# Nanobody variants against a DUF5615 protein

The target was a DUF5615 domain-containing protein from Alphaproteobacteria. Its site spanned helices, strands and loops, mixing hydrophobic side chains with polar and charged ones.

Target sequence: MSRRKSSIPFFTDNDVPDDVGRFLWDSGHDVTRLRDVMLDSSADPVVAAACRQQGLVLITHNVKHFRAIVRDHEVTRGQVDTLNRIEMGCKQIRSKARMEAALSLIEAEWARAEAQKTGMRIWIGDEVIRIHR

Starting binder, a 120-residue nanobody: QLQLVESGGGLVQPGGSLRLSCEASGFRFRFYGAGWYRQAPGKQRELVAYINILSEPSYADSVKGRFTISRDNAKNTVYLQMNSLRPEDTAIYYCAKEEKGYDGSSSWYWGKGTPVTVSS

Computed backbone of the complex, before any changes:
Amino acid sequence: MSRRKSSIPFFTDNDVPDDVGRFLWDSGHDVTRLRDVMLDSSADPVVAAACRQQGLVLITHNVKHFRAIVRDHEVTRGQVDTLNRIEMGCKQIRSKARMEAALSLIEAEWARAEAQKTGMRIWIGDEVIRIHR
Amino acid sequence: QLQLVESGGGLVQPGGSLRLSCEASGFRFRFYGAGWYRQAPGKQRELVAYINILSEPSYADSVKGRFTISRDNAKNTVYLQMNSLRPEDTAIYYCAKEEKGYDGSSSWYWGKGTPVTVSS
Repeated sequence: MSRRKSSIPFFTDNDVPDDVGRFLWDSGHDVTRLRDVMLDSSADPVVAAACRQQGLVLITHNVKHFRAIVRDHEVTRGQVDTLNRIEMGCKQIRSKARMEAALSLIEAEWARAEAQKTGMRIWIGDEVIRIHR
Repeated sequence: QLQLVESGGGLVQPGGSLRLSCEASGFRFRFYGAGWYRQAPGKQRELVAYINILSEPSYADSVKGRFTISRDNAKNTVYLQMNSLRPEDTAIYYCAKEEKGYDGSSSWYWGKGTPVTVSS
């Protein structure tokens, strides 16, 4: 079965419920789960580096920790970080519903970010979706 | 038009080395696992080496310590360095792209293969 022409390469952290990844996969996107690639779960900076290097879009509920990792990387390198990510600022139980609500916006923003080569950062709260540019 | 084009096969003496290359096109290579299968006459095709999207390798027991898989995502290429070759390594070697289902199941797209013969 063919994937979408503009599929997004999502990478879900272990704190993202599996029904979120299932929804994205069923919608025609690529989804890699952290647990399936046998990375140590305590190695968040390694996960960020791998996603950065491979151009993956990280999905995580561990928003504060990954923001700190990104900030540390920017300070160390003296450059703006290009980690593509979806920050789940909603309750975990609501994650699928919130992702369903956000997907069209994510697809549009990904197309823009790829065209402009600027990276993608989206925060999904319980009531609001924010695009950070 | 997805393509996997293998090269680097040939005839080599026991104890020798070969480096196989596989250039991928028609898909976004860096977002998929890749690997090498081989098939000897009369045998089932078997996985030899696999490298995931994070560039972490794994190997069949029969080749550990002798073969090294690597990838260069900038060149859309996966490599197999084969050292200390033995006659039992004689096979057609196929580059493979992983088609992973969300349930963790895998299936594969294979190239046309490159023959490797190890004999004196």

All structures and binding outcomes here were computed, not measured. Each variant was made from and compared with the template, the best design up to that point. Residues are numbered sequentially along each chain, not by an antibody scheme, and all mutations were in the binder's complementarity-determining regions (CDRs).

## 1. Gly101→Ile

Against the target, the Gly101→Ile variant was predicted to perform worse than the starting template. This CDR3 mutation replaced a flexible glycine with a branched, hydrophobic residue. Neither design could be placed reliably on the target, so contacts offered no explanation. Gly101 stayed.

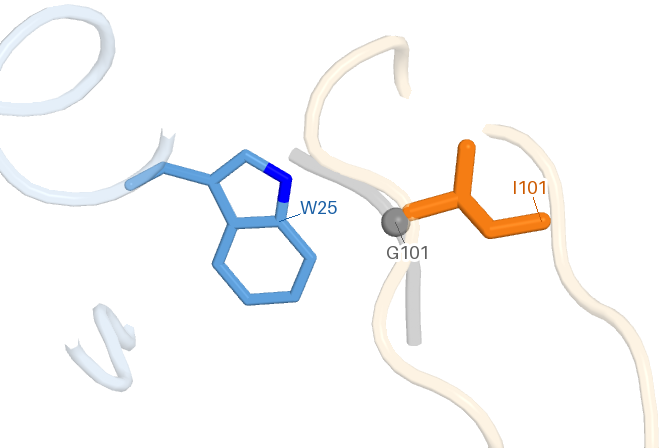
Gly101→Ile with target Trp25, showing the old side chain in gray, the new one in orange and the target in blue. In every panel, a dashed line is a polar contact in that particular model; the description keeps to bonds found in a majority of the models.

## 2. Glu56→Ser

For Glu56→Ser, predicted binding improved relative to the template. A small, neutral side chain replaced an acidic one in CDR2, but it made no lasting contact with the target, leaving the gain unexplained. This variant became the template.

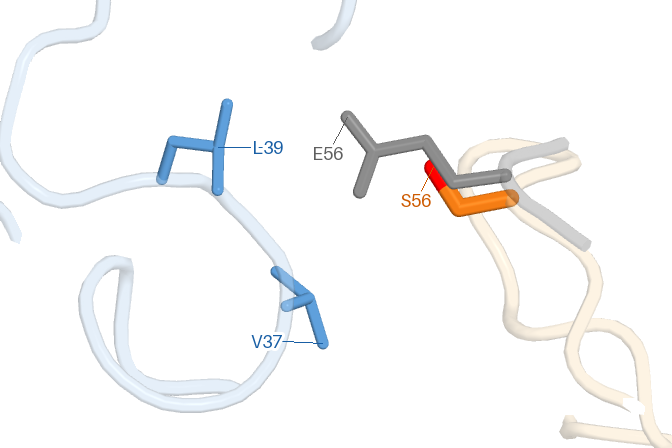
Glu56→Ser with target Val37 and Leu39.

## 3. Tyr102→Glu

When Tyr102→Glu was introduced, the modelled complex was far weaker. The CDR3 tyrosine had hydrogen-bonded to target Asp18 and lain against Asp18, Gly21, Arg22, Trp25, Val31 and Arg33. With glutamate, no reliable binding arrangement emerged. A shorter, negative side chain probably covered this surface poorly and may have been repelled by its aspartates. Tyr102 was kept.

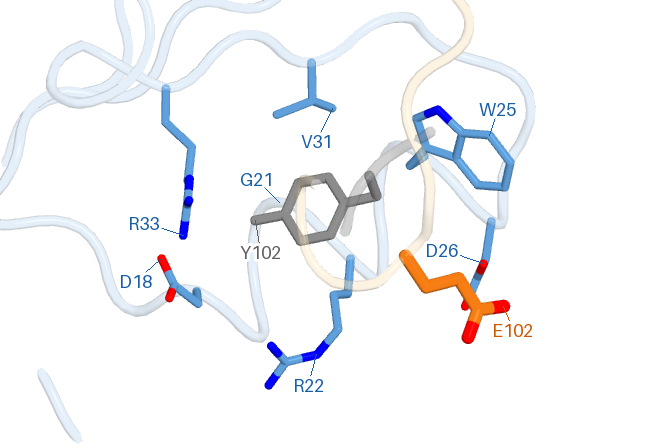
Tyr102→Glu with target Asp18, Arg22, Trp25 and Asp26.

## 4. Arg28→Ser/Phe31→Tyr

With Arg28→Ser/Phe31→Tyr introduced in CDR1, predicted affinity rose. Binder Arg28 had formed hydrogen bonds to target Ser7 and a salt bridge to target Asp30, whereas serine found no steady partner. The ring at binder position 31 stayed against target Pro9 but traded Leu56 for Gly55.

Elsewhere, the binder's Ser55 and Arg30 backbone gained hydrogen bonds to target Gln54, and binder Tyr32 settled against target Asp30. Neither mutation could be credited alone, and both were carried forward.

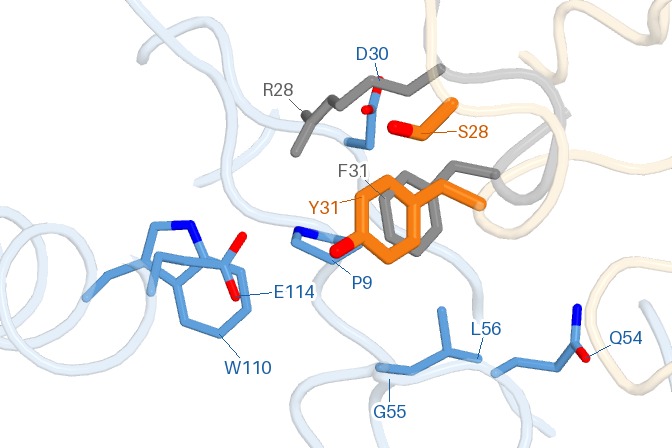
Arg28→Ser/Phe31→Tyr with target Pro9, Asp30, Gln54, Gly55 and Leu56.

## 5. Arg30→Asn

The Arg30→Asn variant performed better than the template in the predictions. The CDR1 arginine had rested against target Gln54 and hydrogen-bonded to the backbone of Gln53. Asparagine gave up both contacts but preserved the hydrogen bonds with Gln54. A compact polar residue may have supplied those bonds with less flexibility to lose on binding. Asn30 joined the template.

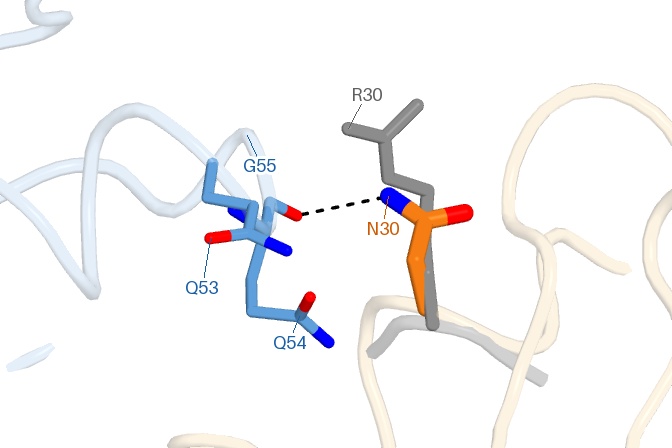
Arg30→Asn with target Gln53, Gln54 and Gly55.

## 6. Ser56→Glu

For Ser56→Glu, computed binding persisted essentially unchanged. Where serine had lacked a partner, the restored glutamate touched target Leu39 and hydrogen-bonded to the backbone of Asp40, but also approached that residue's negative charge. These effects may have cancelled, and serine's earlier advantage apparently depended on the surrounding sequence. Ser56 stayed.

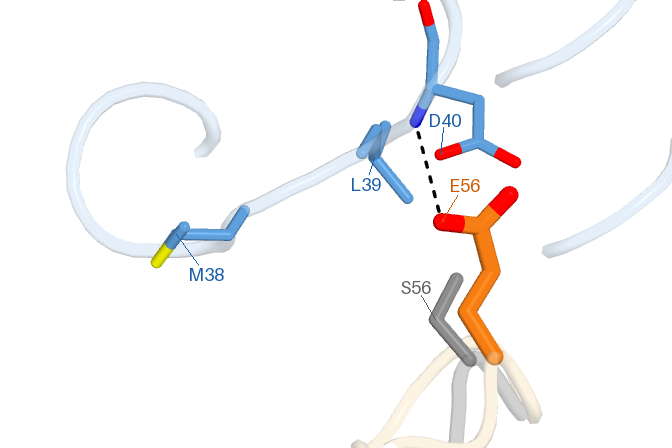
Ser56→Glu with target Met38, Leu39 and Asp40.

## 7. Ile53→Trp/Gly104→Lys

When Ile53→Trp/Gly104→Lys was introduced, the predicted complex was much weaker. In CDR2, Ile53 had nestled against target Thr32 and Leu56, its backbone hydrogen-bonded to Gln54. In CDR3, Gly104 had only grazed target Arg33 and Asp36. The variant could not be positioned with confidence. Tryptophan may have crowded the interface, or lysine may have disturbed its loop, but the two effects could not be separated. Neither mutation was kept.

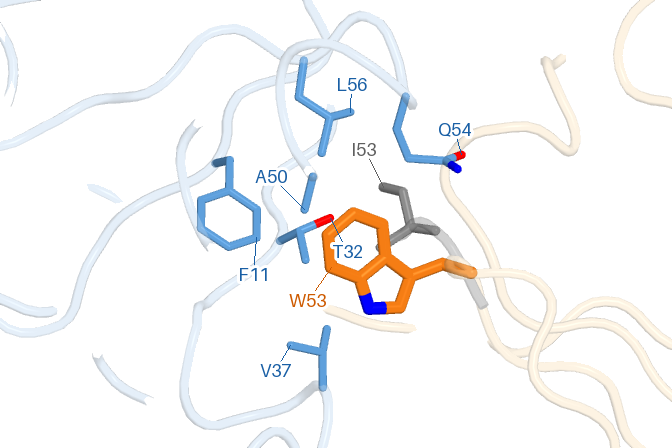
Ile53→Trp with target Phe11, Thr32, Gln54 and Leu56.

## 8. Leu54→His/Tyr102→Ser

With Leu54→His/Tyr102→Ser introduced, expected affinity fell sharply. Leu54 in CDR2 had occupied a hydrophobic patch formed by target Phe11, Val37, Met38 and Ala50, while binder Tyr102 had covered the surface around target Arg22 and Trp25. The variant had no dependable pose. Either a polar ring on that patch or the loss of tyrosine's bulk could have been responsible, and both mutations were dropped.

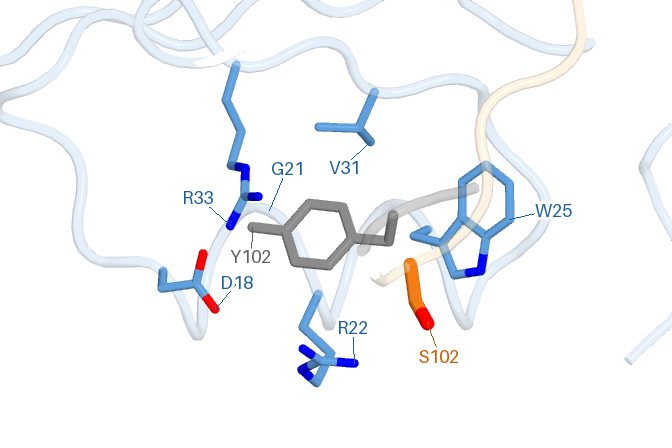
Tyr102→Ser, overlaid on the template's pose, with target Asp18, Arg22, Trp25 and Arg33.

## 9. Asn30→His

The Asn30→His variant was predicted to perform worse than the template. Histidine kept the hydrogen bond from its own backbone to target Gln54 and leaned against that residue, but lost the bond to the target's backbone. The added packing seemingly did not repay the loss, and Asn30 remained.

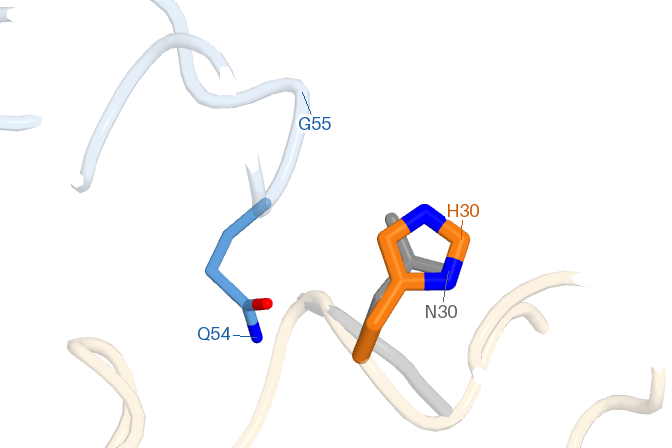
Asn30→His with target Gln54 and Gly55.

## 10. Ile53→Asn

For Ile53→Asn, predicted binding stayed about level with the template. Isoleucine's packing against target Thr32 and Leu56 and its backbone bond to Gln54 gave way to a hydrogen bond with Thr32. Binder Tyr31 now reached target Leu56, and binder Asn52 bonded to the backbone of target Met38. Threonine carries both a methyl and a hydroxyl group, which may explain why it accepted either neighbor. Ile53 was retained.

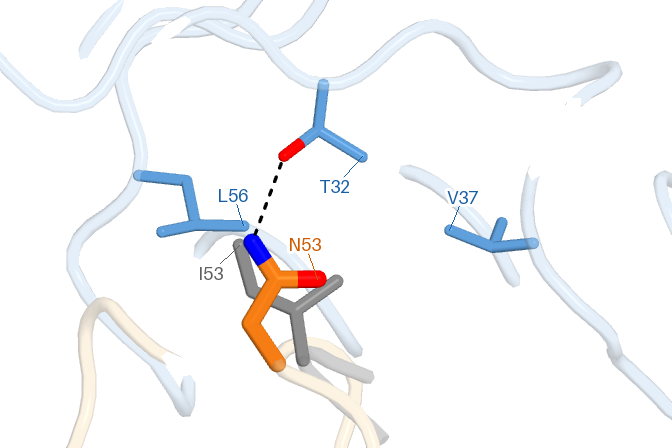
Ile53→Asn with target Thr32, Val37 and Leu56.

## 11. Tyr31→Asn

When Tyr31→Asn was introduced, the computed complex was weaker. Asparagine still met target Pro9 but no longer reached Gly55. Aromatic rings stack well against proline, and a small amide was probably a poor substitute. Tyr31 stayed.

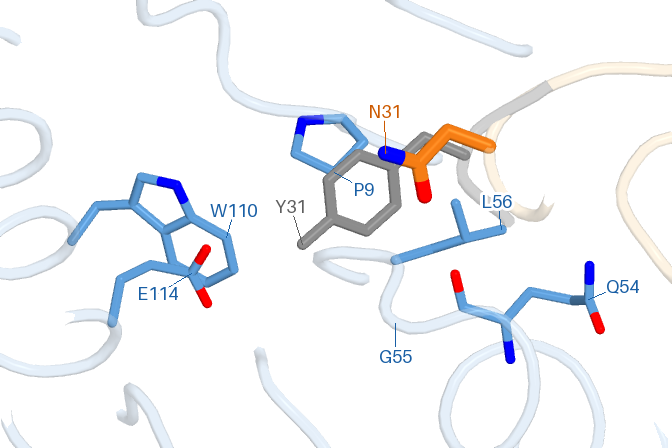
Tyr31→Asn with target Pro9, Gly55 and Leu56.

## 12. Tyr32→Arg

With Tyr32→Arg introduced in CDR1, predicted affinity fell steeply. Tyrosine had both touched and hydrogen-bonded to target Asp30, and arginine formed a salt bridge there instead. Binder Asn30 and Ile53 lost their hydrogen bonds to target Gln54, although binder Tyr31 gained contact with target Leu56, and binder Asn52 with target Val37 and Met38. The new charge pair seems to have cost the wider network around Gln54. Tyr32 was kept.

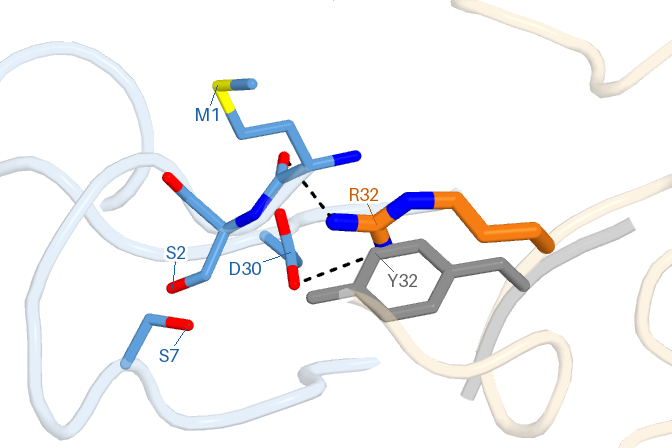
Tyr32→Arg with target Met1, Ser2, Ser7 and Asp30.

## 13. Tyr102→Arg

The Tyr102→Arg variant was predicted to outperform the template. Arginine kept the packing against target Arg22 and Trp25 and reached Asp26 to form a salt bridge. It gave up tyrosine's hydrogen bonds to the target backbone and its contacts with Gly21, Val31 and Arg33. In CDR2, Asn52 gained contacts with target Val37 and Met38, and Ile53 with target Phe11.

A long side chain with a positive tip plausibly suited Trp25 and Asp26 well enough to outweigh repulsion from nearby Arg22, consistent with glutamate's poor showing here. Arg102 entered the template.

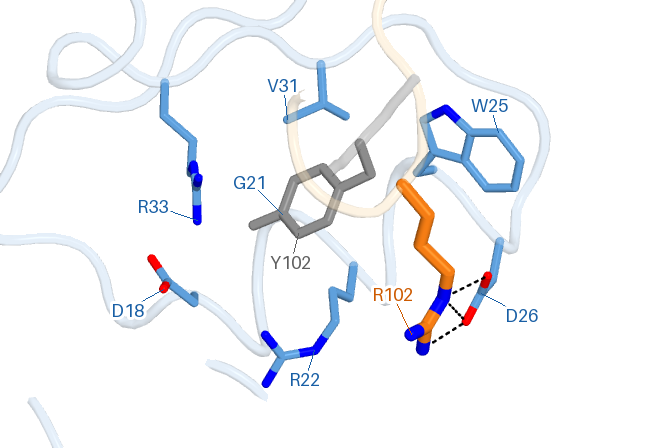
Tyr102→Arg with target Arg22, Trp25 and Asp26.

## 14. Ser58→Val

For Ser58→Val, modelled binding deteriorated greatly. This CDR2 serine had made no persistent target contact, yet the valine variant had no reliable placement. The contacts did not explain the loss. Ser58 stayed.

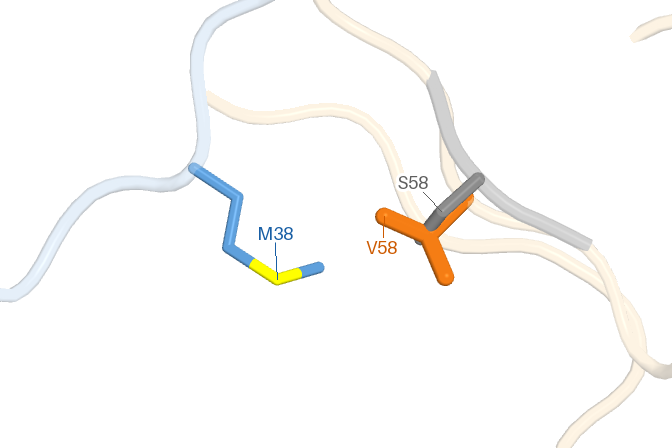
Ser58→Val, overlaid on the template's pose, with target Met38.

## 15. Leu54→Gln

When Leu54→Gln was introduced, the predicted complex was far weaker. Leucine had sat among target Phe11, Val37, Leu39 and Ala50, whereas glutamine left the binder's position uncertain. The two side chains are similar in size, so the likely cost was burying a polar amide among nonpolar groups. Leu54 was retained.

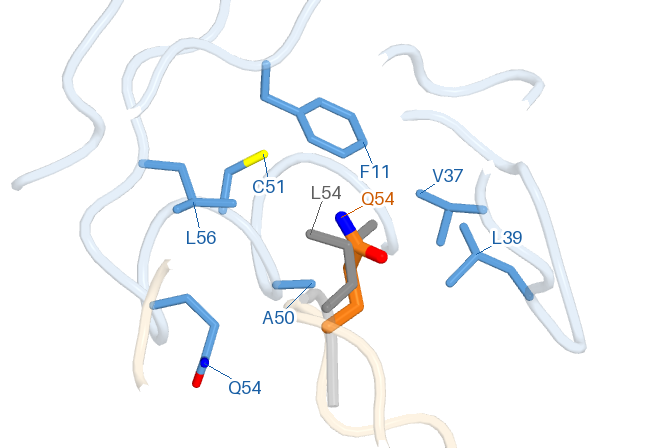
Leu54→Gln, overlaid on the template's pose, with target Phe11, Val37, Leu39 and Ala50.

## 16. Tyr31→Ser

With Tyr31→Ser introduced, computed affinity dropped sharply. Tyrosine had packed against target Pro9 and Gly55, but serine only brushed Pro9 and Leu56, and binder Leu54 lost touch with target Leu39. Together with the asparagine variant, this suggested that the penalty grew as the side chain shrank. Tyr31 remained.

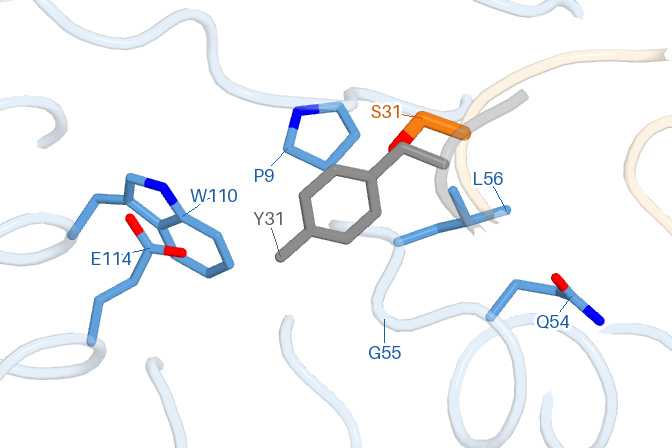
Tyr31→Ser with target Pro9, Gly55 and Leu56.

## What the predictions favored

The best design was variant 13, carrying Arg28→Ser/Arg30→Asn/Phe31→Tyr/Glu56→Ser/Tyr102→Arg. It was predicted to bind far better than the start, with a confidently modelled interface.

Final sequence: QLQLVESGGGLVQPGGSLRLSCEASGFSFNYYGAGWYRQAPGKQRELVAYINILSSPSYADSVKGRFTISRDNAKNTVYLQMNSLRPEDTAIYYCAKEEKGRDGSSSWYWGKGTPVTVSS

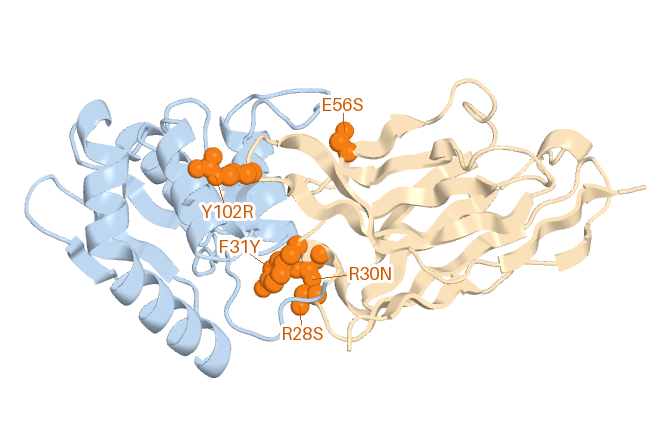
The final complex, with the target pale blue, the binder pale orange and side chains that differ from the start as orange spheres.

In CDR1, the predictions favored asparagine at position 30, an aromatic ring at 31 against target Pro9, and tyrosine at 32 against target Asp30. In CDR2, they favored hydrophobic leucine at 54 for the patch around target Phe11, while 53 accepted isoleucine or asparagine. In CDR3, they favored a long, positive arginine at 102, spanning target Trp25 and Asp26. Target Gln54 tied the interface together through hydrogen bonds with binder Asn30, Ile53, Ser55 and framework Asn73.

The predictions argued against small polar residues at binder position 31, a polar one at 54, an acidic one at 102, and branched replacements for Ser58 or Gly101. They also disfavored gaining a salt bridge at 32 at the expense of the hydrogen bonds around target Gln54.